Tuning a minibinder against a Halobacteriales nicotinamide-nucleotide adenylyltransferase

The surface this binder covers mixes several kinds of chemistry: a hydrophobic patch, a group of arginines with an aspartate nearby, and a polar stretch of histidines and asparagines. It belongs to a nicotinamide-nucleotide adenylyltransferase from unclassified Halobacteriales, and the sequence may be just one domain of the enzyme. Nothing here has been tested at the bench, so all structures and binding outcomes are computed.

Target: MRGFYPGRFQPFHGGHRRFVERIADEVDEVVVGVGSAQASHTGRNPFTAGERVTMAHRALADLETTTYVVSIEDVGQHALWPAHVRTQCPRFEVVYTNNPMVERVCEEDGLDVSGVELIDRDRYNGTDVRRRMVEGDTWRDRVPEATVDVVEEVDGVKRLRRVVEHGQHSVDGSGDDSH

Starting binder: DAEEAVYDIMLKAANGKFESDEETADEIEDRVKDYVNIEEIIYILEKLQFEEDDEGLQKVYYRIKQAFVKRLKEEKR

Co-folded model of the target and the binder:
Amino acid sequence: MRGFYPGRFQPFHGGHRRFVERIADEVDEVVVGVGSAQASHTGRNPFTAGERVTMAHRALADLETTTYVVSIEDVGQHALWPAHVRTQCPRFEVVYTNNPMVERVCEEDGLDVSGVELIDRDRYNGTDVRRRMVEGDTWRDRVPEATVDVVEEVDGVKRLRRVVEHGQHSVDGSGDDSH
Amino acid sequence: DAEEAVYDIMLKAANGKFESDEETADEIEDRVKDYVNIEEIIYILEKLQFEEDDEGLQKVYYRIKQAFVKRLKEEKR
């Protein structure tokens, strides 16, 4: 039996790791779906799909449970998303998400959906991790060491600061042209 | 772009920068009204909520989306 766990993983953080650990108690294998695979180099989505796949793969390598890490591009209509996911992923029997919109879309397509109760939800979220990177606050204790390694390998904090500064310039200051 | 601007305002709302959901919605509309209409703002908020794995932000997106759904219904009366 395989469980499917979708997320953006921007970056893959400690909460994501804990989510997979809890799923692993219920299923034989876990499929980690790296969503919005086409998005990178923005303030909301600084890391490429390949970088996020690397983070997740390395972070989960010590689990006894077999994991597959698959990147999945967005589709324009959420109702088509479950069918798209099924074409891109190993077969799975249950979707794991705490997002009620994802849950409803999957249930309407006839998929079984389960949630996971997480402790310390406020400590682990991608928005806070990215904010800490930009502002120079401590972020490394919020993510697996594998995520730290990938972020440092690609100079990811510098990238994120640059795209946030560029985005602020485009939105806040002028109607300048983008290259 | 409109999506990034909406996202930035939603972060401020989640951090308590606005006194109400209506103030948040006013800020969004003022920021993006030259680029998108109410239906497009609702679409952006739905996309952001669908892609969000933080439960706190999911709830904020939902509340602000509902404020715009109400505005859209009032516009059509």

The binder has 77 residues and four helices. Helix 1 lies against target R44 and T127, helix 3 meets the hydrophobic patch around target W81 and M101, and the following loop passes target H16 and N125. Mutations always refer to the binder, and each variant is built on the current lead and compared with it.

The Q49->I, E51->Q variant, modelled with the target, seems a stronger binder than the start. I49 keeps the backbone hydrogen bond to target N99 and the contact with M101, now using a hydrophobic side chain. E51 forms a salt bridge with target R44 but sits close to the like-charged D74, whereas neutral Q51 hydrogen-bonds to both, and to S36. Binder K47 also gains a salt bridge to D74. Relief of repulsion is a plausible explanation, though either mutation could be responsible. Both carry forward.

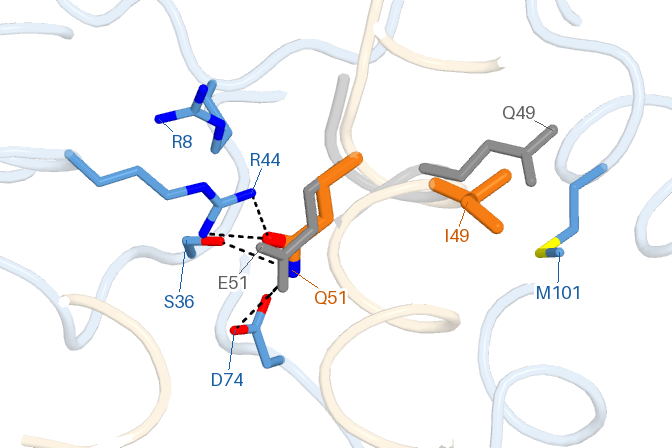
Q49->I and E51->Q near target R8, S36, R44, D74 and M101, with old side chains in gray, new ones in orange and target residues in blue. These views use one predicted model apiece and draw its polar contacts as dashes; the discussion ignores those that don't recur across predictions.

With Q51->P and Q58->F, computed affinity falls far below the current lead's. F58 rests against target P100 and M101, which Q58 hardly reaches, but proline gives up the hydrogen bonds to target S36, R44 and D74, and the binder shifts position. Proline may also strain the end of helix 3, although the two mutations cannot be judged separately.

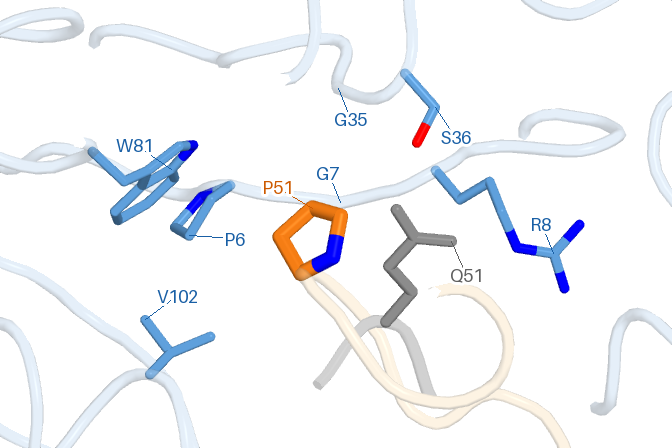
Q51->P with target R8, S36, W81 and neighboring residues.

The binder bearing F50->M and Q51->F is predicted to stick about as well as the current lead. M50 keeps most of the phenylalanine's contacts with the hydrophobic patch but misses target V105. F51 trades the glutamine's side-chain hydrogen bonds for contact with target G7, G35 and W81, while staying against R8. New packing may offset what is lost. The lead stays as it is.

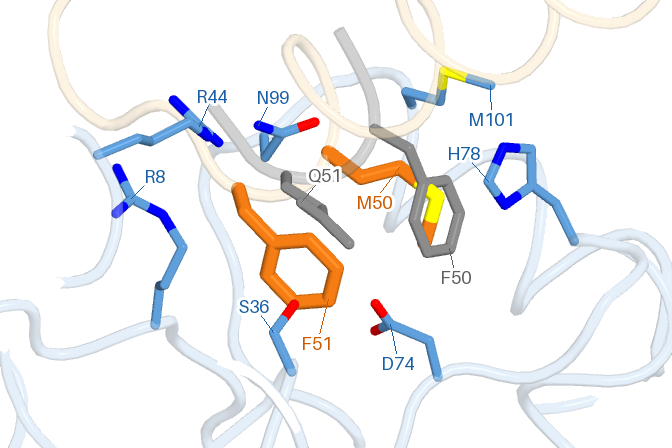
F50->M and Q51->F with target R8, R44, D74, H78, N99 and M101.

Once Y7->W and E55->K are made, the modelled interaction weakens. Tryptophan still lies against target R44 and reaches G43, but it lacks the tyrosine's hydroxyl, and the hydrogen bonds to target T127 and R130 disappear. K55 cannot replace the salt bridge from E55 to target R121, and binder L57 loses touch with T127. Either mutation could account for the decline.

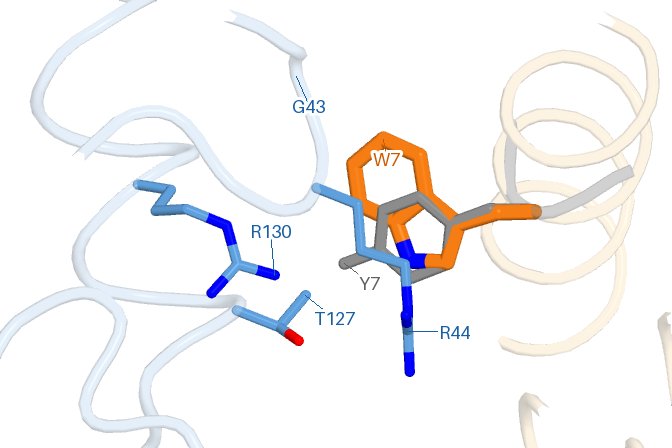
Y7->W with target G43, R44, T127 and R130.

Following E52->L, the binder is expected to bind much more weakly. The model can no longer place it reliably, so there are no new contacts to interpret. In the lead, E52 hydrogen-bonds to target N99 through its backbone, which leucine could also do. That contact leaves the result unexplained, though a hydrophobic residue may suit this loop poorly.

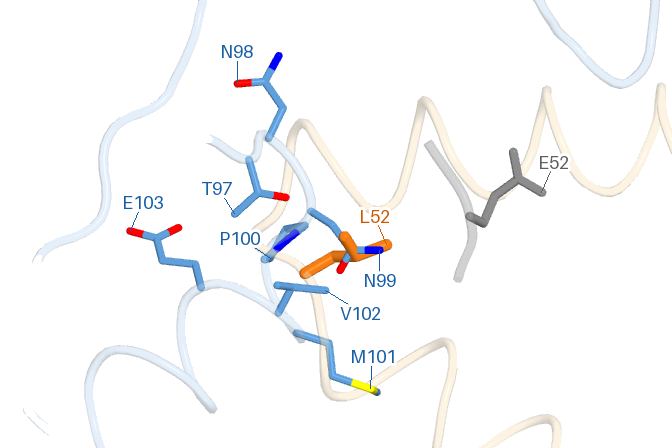
E52->L overlaid on the lead's pose, beside target T97 through E103.

Variant D54->T shows a predicted loss of affinity. Aspartate hydrogen-bonds to target N125, while threonine merely touches it. Other contacts rearrange too: binder D53 gains a bond to target H16, but the salt bridge from binder K47 to target D74 goes. The carboxylate is probably the better partner for the asparagine's amide.

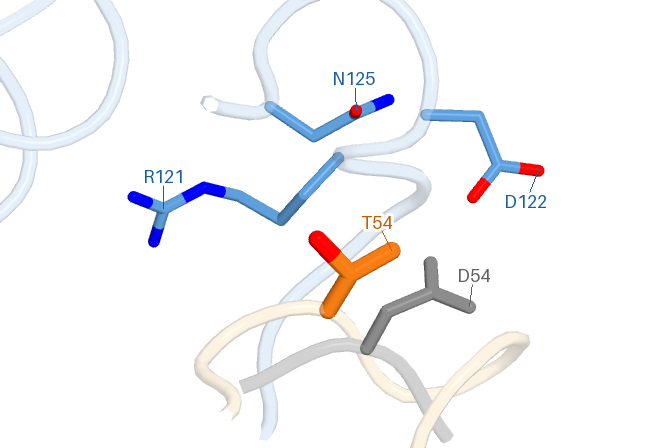
D54->T with target R121, D122 and N125.

Modelled in the complex, the A5->E, K47->L variant looks like a weaker binder. Position 5 has no consistent contact with the target as either residue. Leucine at 47 gives up the salt bridge to target D74 and only grazes R44 and H78. The lost charge pair is the more visible suspect, but an indirect effect of E5 remains possible.

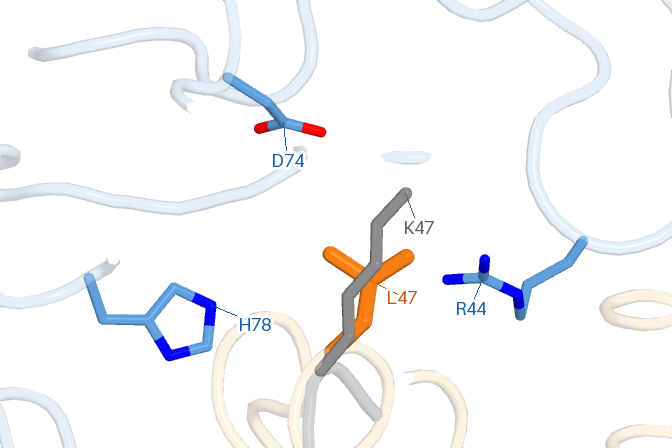
K47->L with target R44, D74 and H78.

For I28->V, affinity in silico improves over the current lead. Neither isoleucine nor valine at this helix 2 position makes lasting contact with the target, so the interface offers no explanation. The smaller side chain might adjust how the binder's own helices fit together. V28 joins I49 and Q51 in the lead.

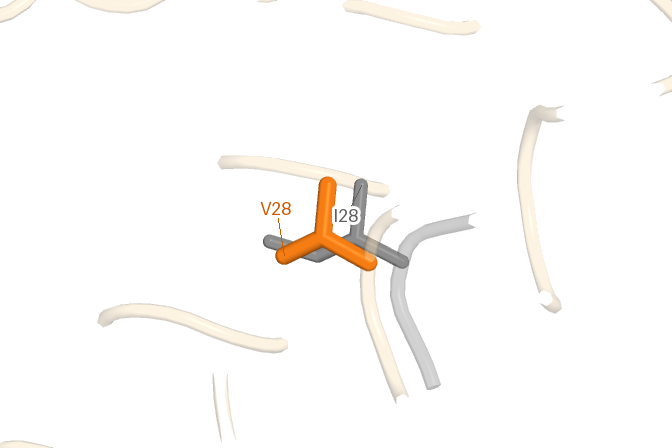
I28->V, with no target residue close enough to be drawn.

The binder carrying L11->E is predicted to hold the target less well. Both side chains touch target T127, but a charged group replaces a hydrophobic one that presumably suits the threonine's methyl better. Binder E52 gains a salt bridge to target R8, while binder K47 loses its own to D74.

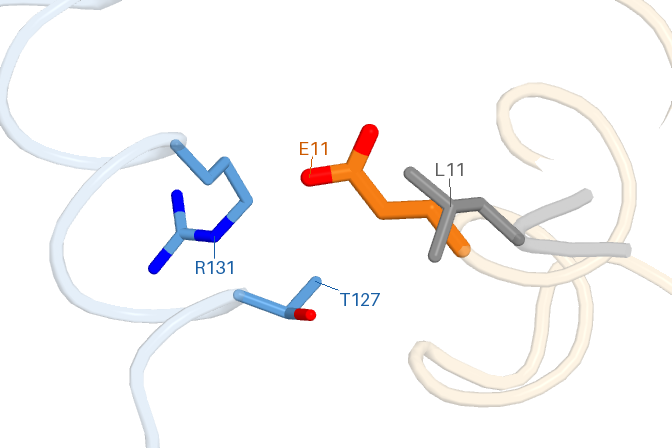
L11->E with target T127 and R131.

Making E3->N undermines the computed interaction. Glutamate forms a salt bridge with target R44, and the shorter, neutral asparagine finds no regular partner. Binder E4 also loses its packing against R44, L11 leaves target T127, and the K47 salt bridge goes. This suggests that E3 helps hold helix 1 in place.

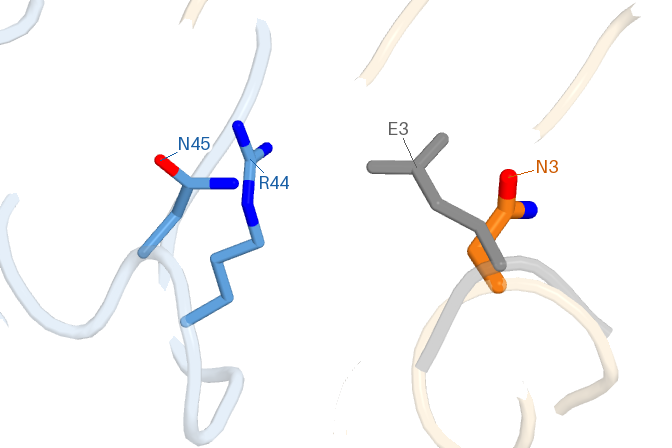
E3->N with target R44 and N45.

After D53->E, the model has the binder binding more strongly. In the current lead, D53 hydrogen-bonds to target H16. Glutamate keeps that bond and adds others to target H13 and the backbone of G126. The charge is the same, so the extra methylene probably lets the carboxylate reach partners that aspartate cannot. E53 is carried forward.

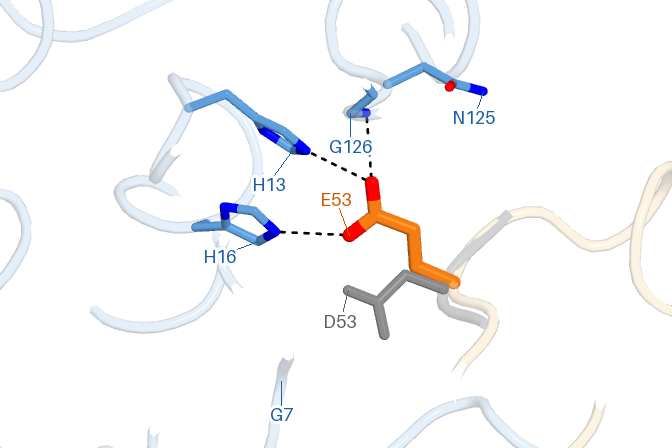
D53->E with target H13, H16, N125 and G126.

Variant Y7->E, Q58->S comes out with a large predicted loss of affinity. No dependable bound structure emerges. In the lead, Y7 lies against target R44 and hydrogen-bonds to T127 and R130, while Q58 only brushes N99 and P100. Losing the tyrosine is therefore the likelier cause, even with arginines nearby to attract a glutamate, but the pair does not isolate it.

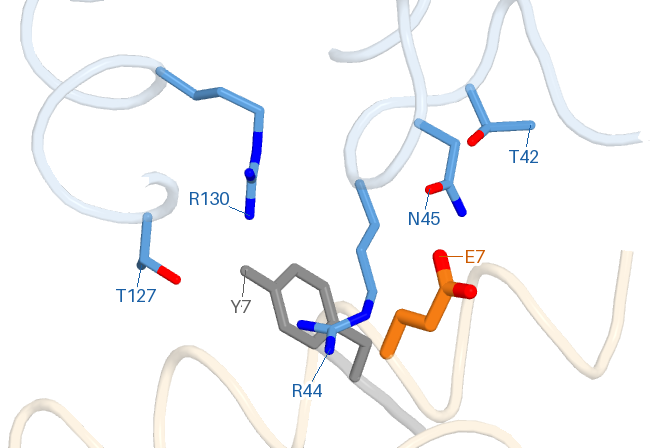
Y7->E with target T42, R44, N45, T127 and R130.

The modelled K47->D variant appears to be a weaker binder. Lysine pairs with target D74, at the price of sitting near the positive R44. Aspartate hydrogen-bonds to target H78 instead and gives up that salt bridge. Together with the leucine variant, this suggests that pairing with D74 is worth the nearby like charge.

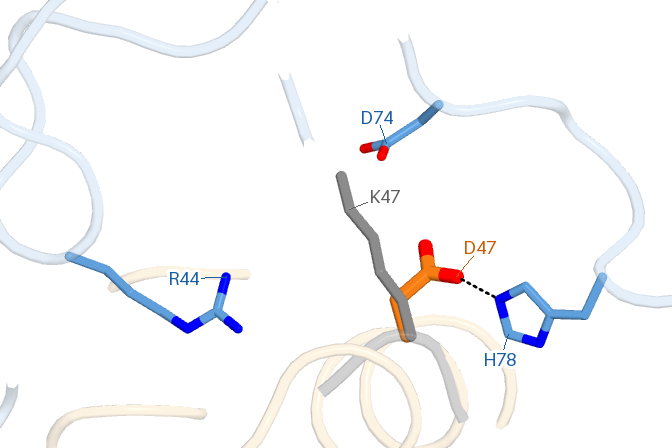
K47->D with target R44, D74 and H78.

With K47->P and F50->Q, calculated affinity declines sharply. Proline loses the salt bridge to target D74 and may distort helix 3. Glutamine abandons the phenylalanine's contacts with target H78, W81, M101, V102 and V105, and just skims N99. The binder shifts, and its Y7 loses the bond to target T127. A polar side chain seems a poor match for this patch, but the proline may share the blame.

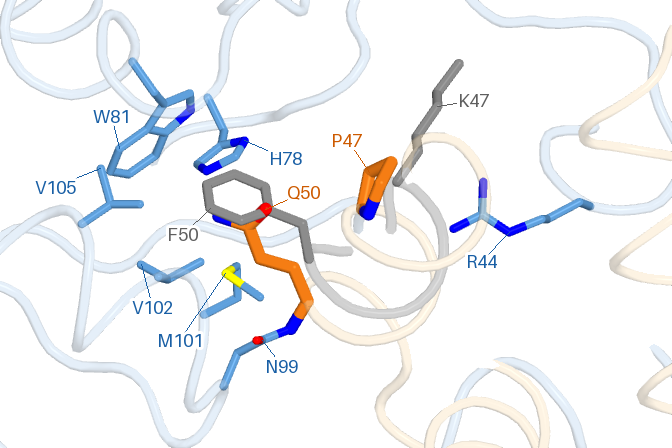
K47->P and F50->Q with target R44, H78, W81, M101, V102 and V105.

The binder with Y43->Q is expected to stick about as well as the current lead. The tyrosine now makes only glancing contact with target V75 and G76, and glutamine has no persistent contact, so there is apparently little to lose. The lead keeps Y43.

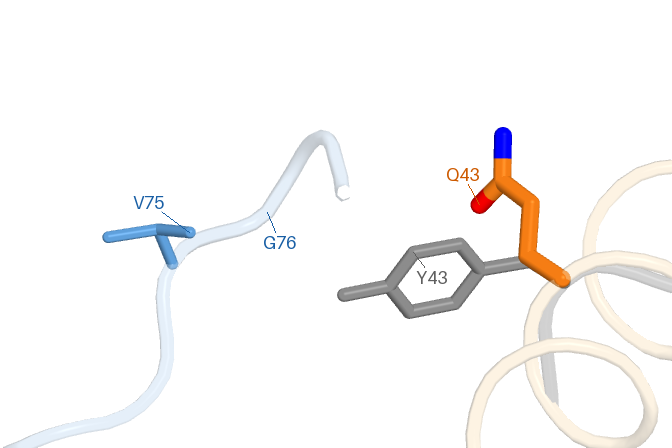
Y43->Q with target V75 and G76.

Once Q51->D is in place, the predicted interaction is weaker. Aspartate forms salt bridges with target R8 and R44, which looks attractive, but it loses the glutamine's hydrogen bonds to S36 and D74. An amide can both donate and accept hydrogen bonds, so it probably fits between arginine and aspartate better than a carboxylate does. Q51 stays.

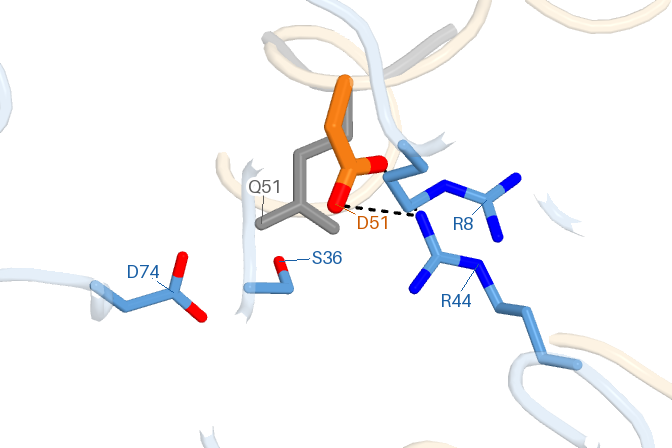
Q51->D with target R8, S36, R44 and D74.

The best design overall combines I28->V, Q49->I, E51->Q and D53->E. It is predicted to bind far better than the start, and its interface is modelled with confidence.

Final binder: DAEEAVYDIMLKAANGKFESDEETADEVEDRVKDYVNIEEIIYILEKLIFQEEDEGLQKVYYRIKQAFVKRLKEEKR

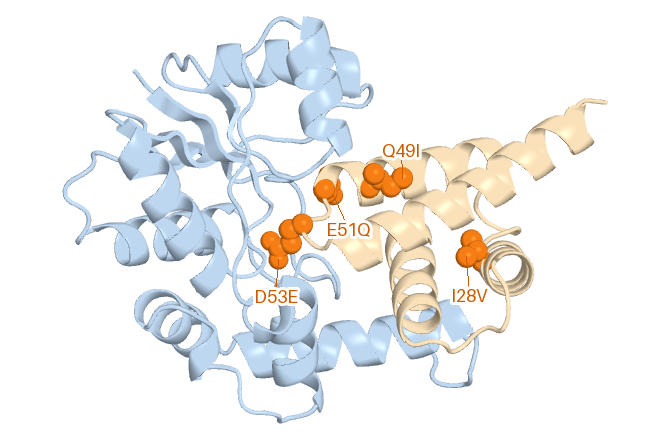
The whole final complex, with the target in pale blue, the binder in pale orange and the side chains that differ from the start as orange spheres.

On helix 1, the predictions favor an acid at binder position 3 for target R44 and a hydrophobic residue at 11 against target T127. They also point to tyrosine at 7, which combines packing and hydrogen bonding, although it is only ever changed alongside another residue. On helix 3, they favor lysine at 47 for target D74, a large hydrophobic side chain at 50 for the patch around W81, and a neutral residue at 51. Glutamine serves there, together with I49, and the M50 and F51 pair does about as well.

In the loop, the predictions favor keeping E52, a glutamate at 53 long enough to reach target H13, H16 and G126, and aspartate at 54 for target N125. Position 43 looks tolerant, and valine at 28 helps for reasons the contacts do not show. They argue against an acid at 11, 47 or 51 and against leucine at 52, and both variants with a proline in helix 3 fare poorly. Despite the target's many arginines, negative charge appears to help only where it reaches a partner without displacing a better interaction.